The target is translation initiation factor IF-3 from a Planctomycetota bacterium, and the binder is a 64-residue minibinder.

Target sequence: MRVNERIRARTVRVINDKGVQLGVMSSRDALKAAREAGLDLVEVAPDTNPPVCKFLDYGKYKYRQRKRNYSAKSHHRMHFKEVRMKAGIDEHDLLIKIKKMRELIEKGDKVLVTLRFIGRQMAHKEFGEERMNRILRELEDIIRVDRPPKFQGRRLTMTIVPK

Starting design: GKEEAEKALKKLEKIIKKYLENPKKPVSKKDDKEMMSLFKLVAKYLPPETVRKVQNALMKVFFP

Backbone model:
């Protein structure tokens, strides 16, 4: 389902969040109107001409769809996975770890994120907390925090799940 | 203020460079305290992008 900037059609028929037809307009103008209303522009009928788009909260829509999928037809069992890294992991390796986390989340898995500290690094816990915040910002489109970052000994851990 | 934070940034970058050029040198307690004090001032007044760049550099010093 295409949303917001991913809508390819130049011209769309728009229905607002209250079901009122706003008429045919450019996709750019439709997106602007949706944003002014604090909502997303979602292409609900892509096979019509022009395609029909609706203003709705796509996050709530996806949440409801995930609940139905869990109850009815999911063939993937949720697995618990751990992604471990040193607190001092460099930028390149961090991006690789974040990509792995994204893949696991997209499969529906719960992910335990673990930062390992060595003794002297424990004097600078705030940098590990900021590293966790960086990871959360990079994945904010697809995750919900199940357990917030917490120190357990020399490890800072958090748990993330699919939205 | 912002002017003090910009001076602190220059001092902080000098100390950071000292340790990045000598990665096996352990960070002295004096330099550790000074870098963190200067970073607090930088973080309070300078733009988020600048703070993020400095924070990344500090991580390379403390977490080699």
């Amino acid at each position: 389902m295409r949303v917001n900037e991913r809508i390819r059609a130049r011209t769309v028929r728009v229905i607002n969040d209250k079901g009122v037809q706003l008429g045919v307009m450019s996709s750019r103008d439709a997106l602007k109107a949706a944003r002014e209303a604090g909502l997303d522009l979602v292409e609900v009928a892509p096979d019509t001409n022009p395609p029909v788009c609706k203003f709705l909260d796509y996050g709530k829509y996806k949440y409801r769809q995930r609940k139905r999928n869990y109850s009815a037809k999911s063939h993937h069992r949720m697995h618990f996975k751990e992604v471990r890294m040193k607190a001092g992991i460099d930028e390149h390796d961090l991006l690789i770890k974040i990509k792995k986390m994204r893949e696991l989340i997209e499969k529906g898995d719960k992910v335990l994120v673990t930062l390992r500290f060595i003794g002297r690094q424990m004097a600078h816990k705030e940098f590990g907390e900021e590293r966790m915040n960086r990871i959360l910002r990079e994945l904010e489109d697809i995750i919900r925090v199940d357990r917030p970052p917490k120190f357990q000994g020399r490890r800072l851990t958090m748990t993330i799940v699919p939205k | 203020g912002k002017e003090e934070a910009e001076k602190a940034l220059k001092k902080l970058e000098k100390i950071i460079k000292k340790y990045l050029e000598n990665p096996k040198k352990p960070v002295s307690k004096k330099d550790d305290k000074e870098m963190m004090s200067l970073f607090k001032l930088v973080a309070k007044y300078l733009p988020p992008e600048t703070v993020r760049k400095v924070q990344n550099a500090l991580m390379k010093v403390f977490f080699p």

The binder starts with its second and third helices gathered around the target's His124 and Phe127. Met36, Gln55, Leu58, Met59, Phe62 and Phe63 of the binder all touch that phenylalanine, while Asp32 hydrogen-bonds to the histidine. Every structure and binding outcome here is computed, not measured. Each design changes the parent sequence, meaning the best binder so far.

Is predicted binding lost with aspartate 32 to serine? This removes the helix 2 carboxylate that bonds to the target's His124.

Result: Yes, it declines, and no reliable pose emerges. Serine may be too short to keep the bond.

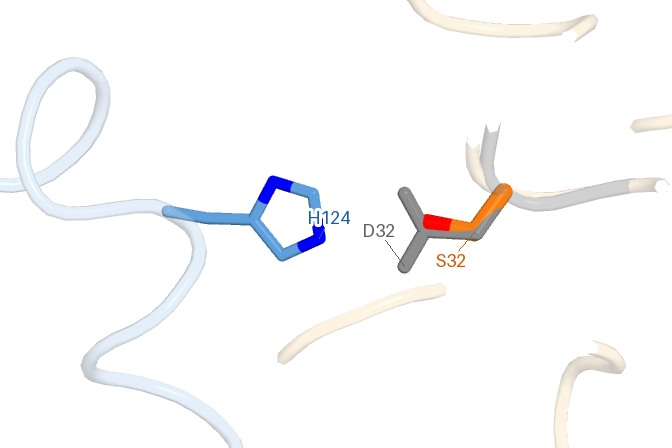
Aspartate 32 to serine near the target's His124, with the old side chain gray, the new one orange and target residues blue. Each close-up shows one of several predicted models, with close polar atoms joined by dashes; the text counts only contacts that most of the models share.

How is predicted binding affected by methionine 36 to alanine plus phenylalanine 63 to tyrosine? Met36, in helix 2, lies against the target's His124, Glu126 and Phe127. Phe63, in the terminal loop, nestles among the target's Ala87, Gly88, Phe117, Gln121, His124 and Phe127.

Result: Negatively, and the placement is uncertain. Either the lost nonpolar bulk or the added hydroxyl could be responsible.

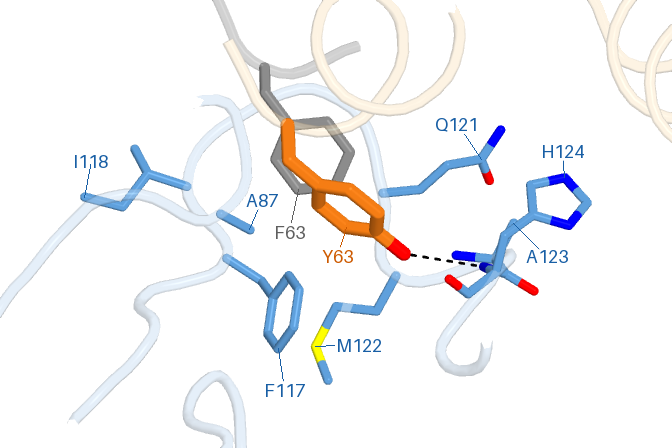
Phenylalanine 63 to tyrosine, with the target's Ala87, Phe117, Gln121 and His124.

Does aspartate 32 to tyrosine make the modelled binder stickier? A large ring replaces the acid bonded to the target's His124.

Result: No, it is predicted to be less sticky, with no convincing pose. In this parent sequence, the ring apparently cannot make up for the acid.

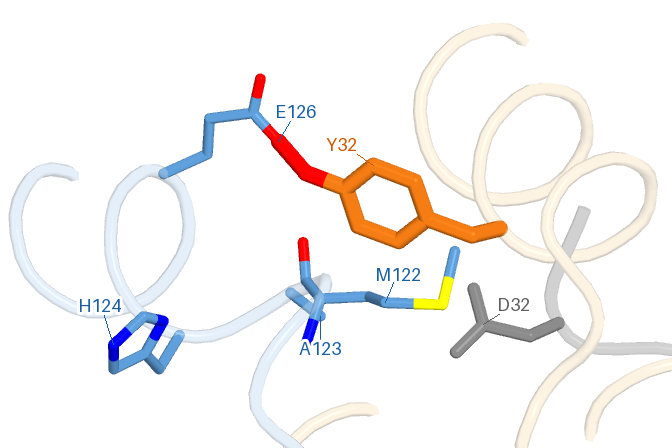
Aspartate 32 to tyrosine beside the target's His124 and Glu126.

If the parent sequence acquires phenylalanine 62 to tyrosine and phenylalanine 63 to tryptophan, which way would binding move? Both original rings touch the target's His124 and Phe127, with Phe62 sitting at the end of helix 3.

Result: Downward, the prediction says, and no dependable pose appears. Larger, more polar rings may fit poorly, though their effects cannot be separated.

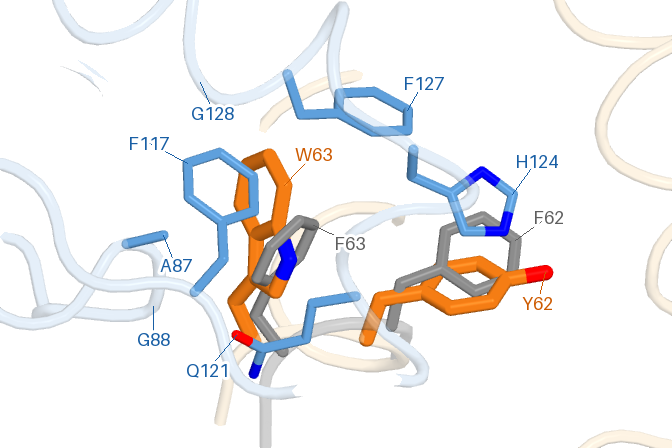
Phenylalanine 62 to tyrosine and phenylalanine 63 to tryptophan near the target's Phe117, His124 and Phe127.

Does aspartate 32 to glycine weaken or strengthen the modelled association? No side chain remains to reach the target's His124.

Result: It weakens it, leaving the pose unresolved. Three replacements have now fared worse, suggesting that the starting arrangement relies on aspartate's hydrogen bond.

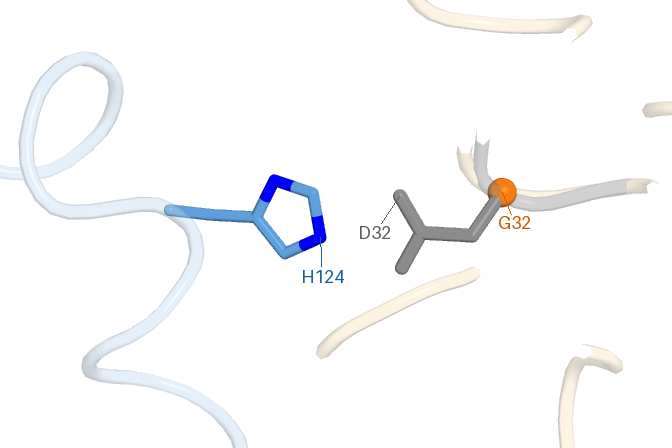
Aspartate 32 to glycine beside the target's His124.

Is methionine 59 to arginine tolerated without loss of predicted affinity? This helix 3 methionine rests on the target's Phe127 and Arg131.

Result: Yes, and predicted affinity even improves. Arg59 keeps both contacts, reaches the target's Gly88 and forms a salt bridge with Glu130. Its long stem probably packs as methionine did, while the new charge pairing outweighs repulsion from the target's Arg131. This becomes the parent sequence.

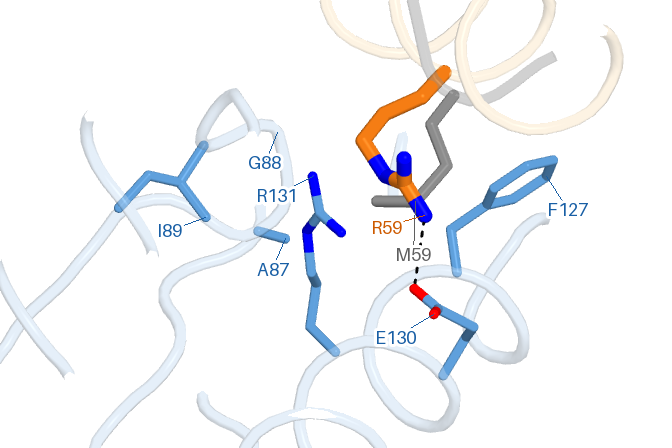
Methionine 59 to arginine among the target's Gly88, Phe127, Glu130 and Arg131.

Does predicted binding suffer with glutamine 55 to glycine? Gln55, in helix 3, leans on the target's Phe127 and Glu130.

Result: Yes, it declines. Glycine only grazes Phe127, and the binder's Arg59 loses contact with the target's Gly88. Reduced packing is a likely cause, and glycine may also loosen the helix.

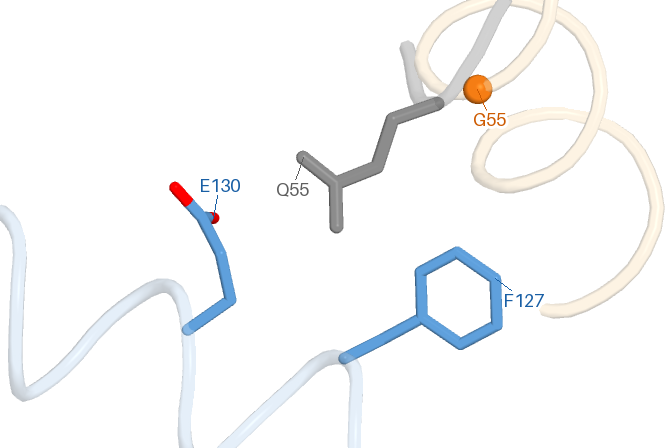
Glutamine 55 to glycine near the target's Phe127 and Glu130.

What does phenylalanine 63 to tyrosine alone do to predicted binding? It adds a hydroxyl to the ring lodged among the target's Gly88, Phe117 and His124.

Result: It lowers it sharply, with no trustworthy pose. The niche may lack room or a bonding partner for that hydroxyl.

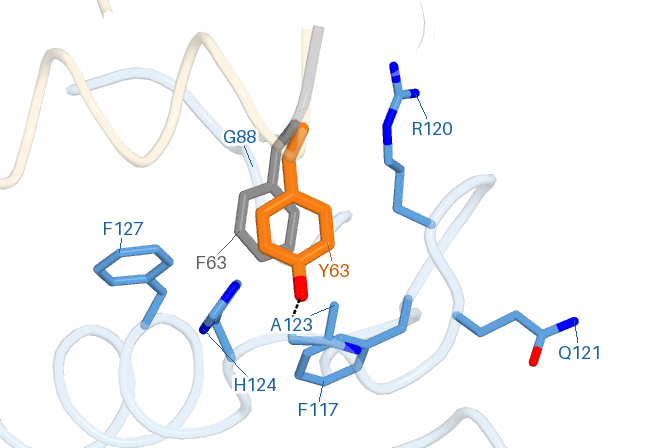
Phenylalanine 63 to tyrosine among the target's Gly88, Phe117, His124 and Phe127.

Is the modelled binder stickier with arginine 59 to glutamate? This reverses the charge that pairs with the target's Glu130 and sits close to Arg131.

Result: No, it is predicted to be far less sticky, and finds no clear pose. Glutamate might have suited Arg131, but losing the bridge and facing Glu130 with another acid seems to matter more.

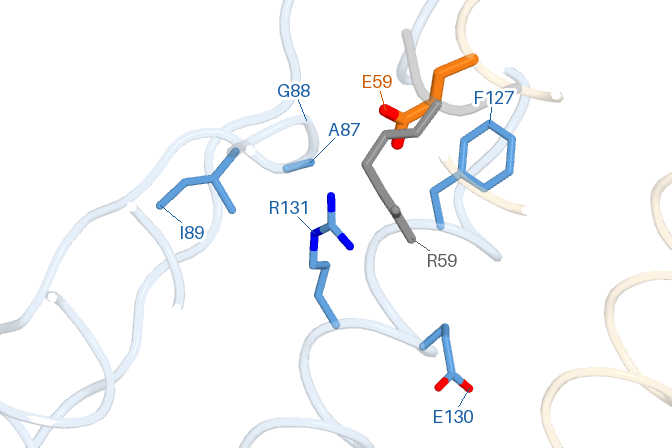
Arginine 59 to glutamate near the target's Glu130 and Arg131.

Suppose the parent sequence takes arginine 59 to histidine: where would binding go? The arginine spans the target's Gly88, Phe127, Glu130 and Arg131.

Result: Steeply downward in the prediction, with the pose in doubt. Shorter and mostly neutral, histidine probably supplies neither the reach nor the charge.

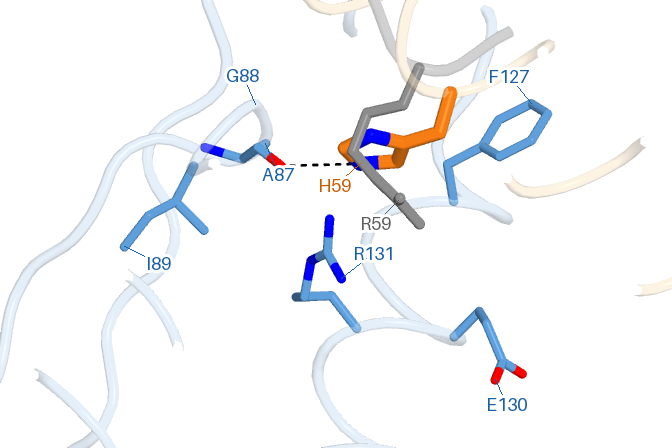
Arginine 59 to histidine near the target's Phe127, Glu130 and Arg131.

Do glutamine 55 to lysine and phenylalanine 63 to glutamine weaken or strengthen the predicted association? Gln55 touches the target's Phe127 and Glu130, and Phe63 fills the niche by Phe117.

Result: They weaken it greatly, and no firm pose is found. Losing the ring is a plausible cause, but the lysine may contribute.

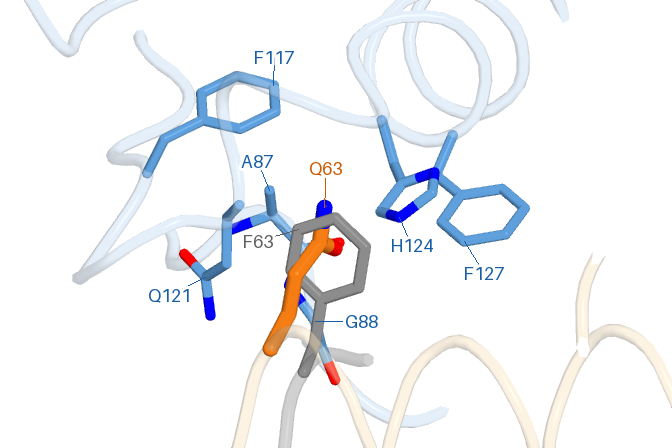
Phenylalanine 63 to glutamine among the target's Ala87, Phe117, His124 and Phe127.

Can phenylalanine 62 to histidine be tolerated without losing predicted affinity? The original ring covers the target's His124 and Phe127.

Result: No, much of the predicted affinity is lost, along with any reliable placement. Histidine may be too polar for this patch.

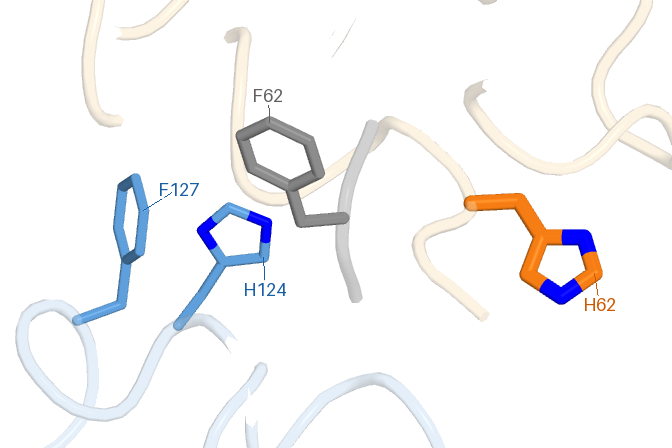
Phenylalanine 62 to histidine against the target's His124 and Phe127.

Is predicted binding lost with glutamine 55 to asparagine plus arginine 59 to tyrosine? Both original residues touch the target's Phe127 and Glu130, the arginine through a salt bridge to the latter.

Result: Yes, it falls a long way, and the pose shifts. Asn55 hydrogen-bonds to the target's Glu130, while Tyr59 packs against Phe127 and Arg131 and bonds to Arg131 and the Ala87 backbone. These contacts do not explain the drop, though the missing salt bridge may play a part.

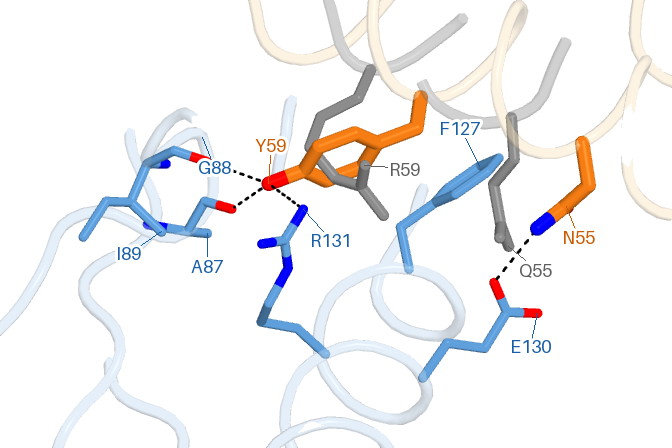
Glutamine 55 to asparagine and arginine 59 to tyrosine near the target's Ala87, Phe127, Glu130 and Arg131.

How does predicted binding respond to aspartate 32 to glutamine with arginine 59 to lysine? The original residues bond to the target's His124 and Glu130, respectively.

Result: Very negatively, with no settled pose. Lysine keeps the positive charge, but the accompanying change prevents a verdict on whether it can stand in for arginine.

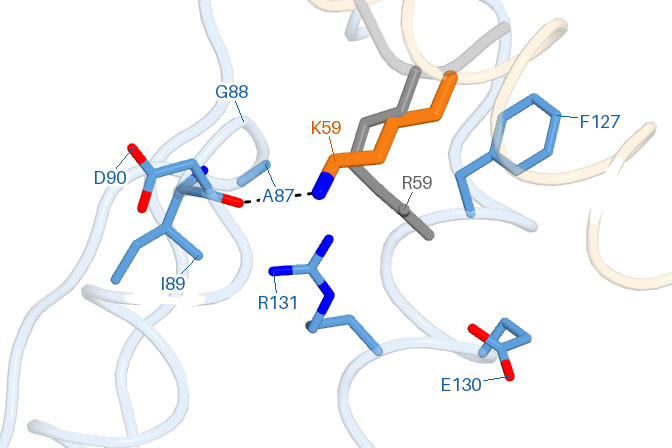
Arginine 59 to lysine near the target's Gly88, Phe127, Glu130 and Arg131.

Do aspartate 32 to tyrosine and lysine 40 to arginine make the modelled binder stickier? Asp32 bonds to the target's His124, while Lys40, also in helix 2, has no consistent target contact.

Result: Yes, it is predicted to be far stickier, in a shifted pose. Tyr32 packs against the target's His124 and Glu126, hydrogen-bonding to the Glu126 side chain and the backbone of Glu126 and Phe127. Arg40 takes over the Glu130 salt bridge from the binder's Arg59.

The binder's Met36 and Phe39 now touch Glu130 too, and its Arg52 pairs with the target's Glu91. Meanwhile, Met36 leaves His124 and Gln55 leaves Glu130. Tyrosine alone fared worse in the starting design, so any benefit it brings seems to depend on Arg40, Arg59 or both. Both changes carry forward.

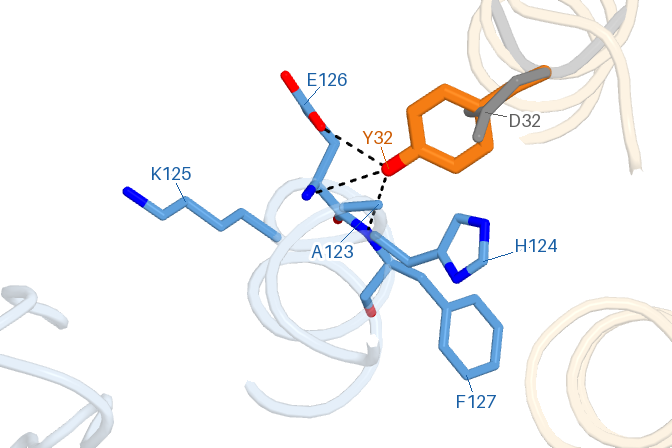
Aspartate 32 to tyrosine beside the target's His124, Glu126 and Phe127.

With proline 48 to glutamate and phenylalanine 62 to leucine, which direction would binding move? Pro48, in helix 3, makes no lasting target contact, while Phe62 lies on the target's His124 and Phe127.

Result: Upward, according to the prediction. Glu48 touches the target's Gln21 and forms a salt bridge with Arg137, despite nearby Glu138. Leu62 keeps both packing partners and adds a backbone hydrogen bond to His124. The binder's Arg52 switches from the target's Glu91 to Glu138. The gain could come from either change, and both join the parent sequence.

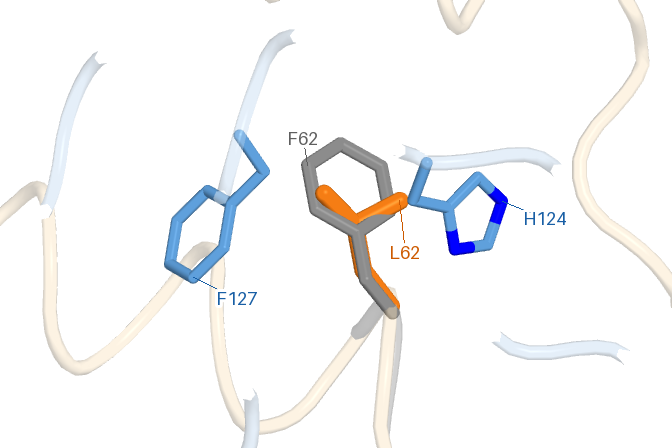
Phenylalanine 62 to leucine against the target's His124 and Phe127.

Do tyrosine 32 to glutamine and leucine 58 to glutamate weaken or strengthen the modelled association? Tyr32 holds the hydrogen bonds around the target's Glu126, and Leu58, in helix 3, rests on Phe127.

Result: They weaken it severely, leaving no credible pose. Removing tyrosine's contacts or putting a charge against Phe127 could each be costly.

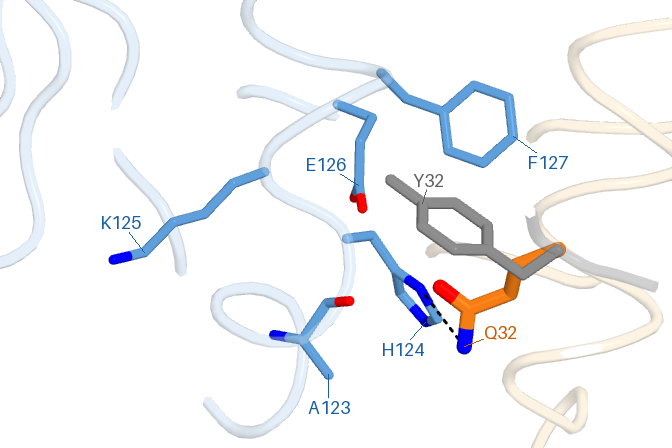
Tyrosine 32 to glutamine near the target's His124, Glu126 and Phe127.

The best design overall carries Tyr32, Arg40, Glu48, Arg59 and Leu62. It is predicted to bind far better than the start, with a confidently modelled interface.

Final design: GKEEAEKALKKLEKIIKKYLENPKKPVSKKDYKEMMSLFRLVAKYLPEETVRKVQNALRKVLFP

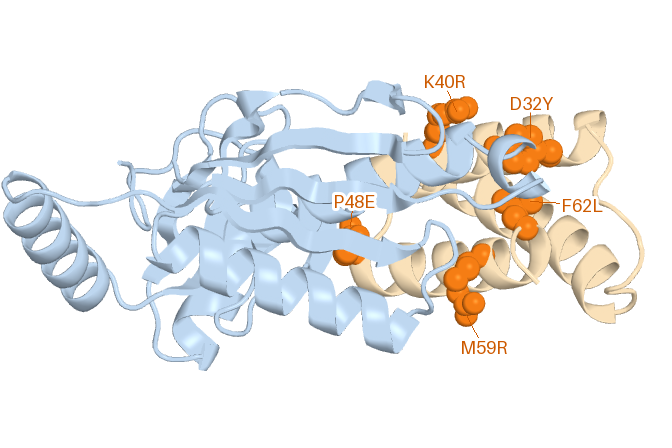
The whole final complex, with the target pale blue, the binder pale orange and side chains that differ from the start as orange spheres.

The predictions favor a largely nonpolar cover over the target's Phe127 and His124, supplied by the binder's Met36, Leu58, Leu62 and Phe63. Position 63 does best as phenylalanine, since even one added hydroxyl is costly. Position 62 accepts phenylalanine or leucine, but fares poorly as histidine.

Around that core, they favor long polar side chains. Binder position 59 prefers arginine to methionine, glutamate or histidine. Gln55 packs on the target's Phe127 and finally bonds to Arg131, Arg134 and the Glu130 backbone, whereas glycine there gives up contact. The target's Glu130 pairs with a binder arginine in every improved design, ultimately Arg40, and at the edge the binder's Glu48 and Arg52 match the target's Arg137 and Glu138.

Position 32 depends on its setting, with aspartate favored in the starting pose and tyrosine in the shifted pose alongside Arg40 and Arg59. Overall, the predictions argue against making the core more polar, trimming side chains that pack on the target, or leaving Glu130 without a positive partner.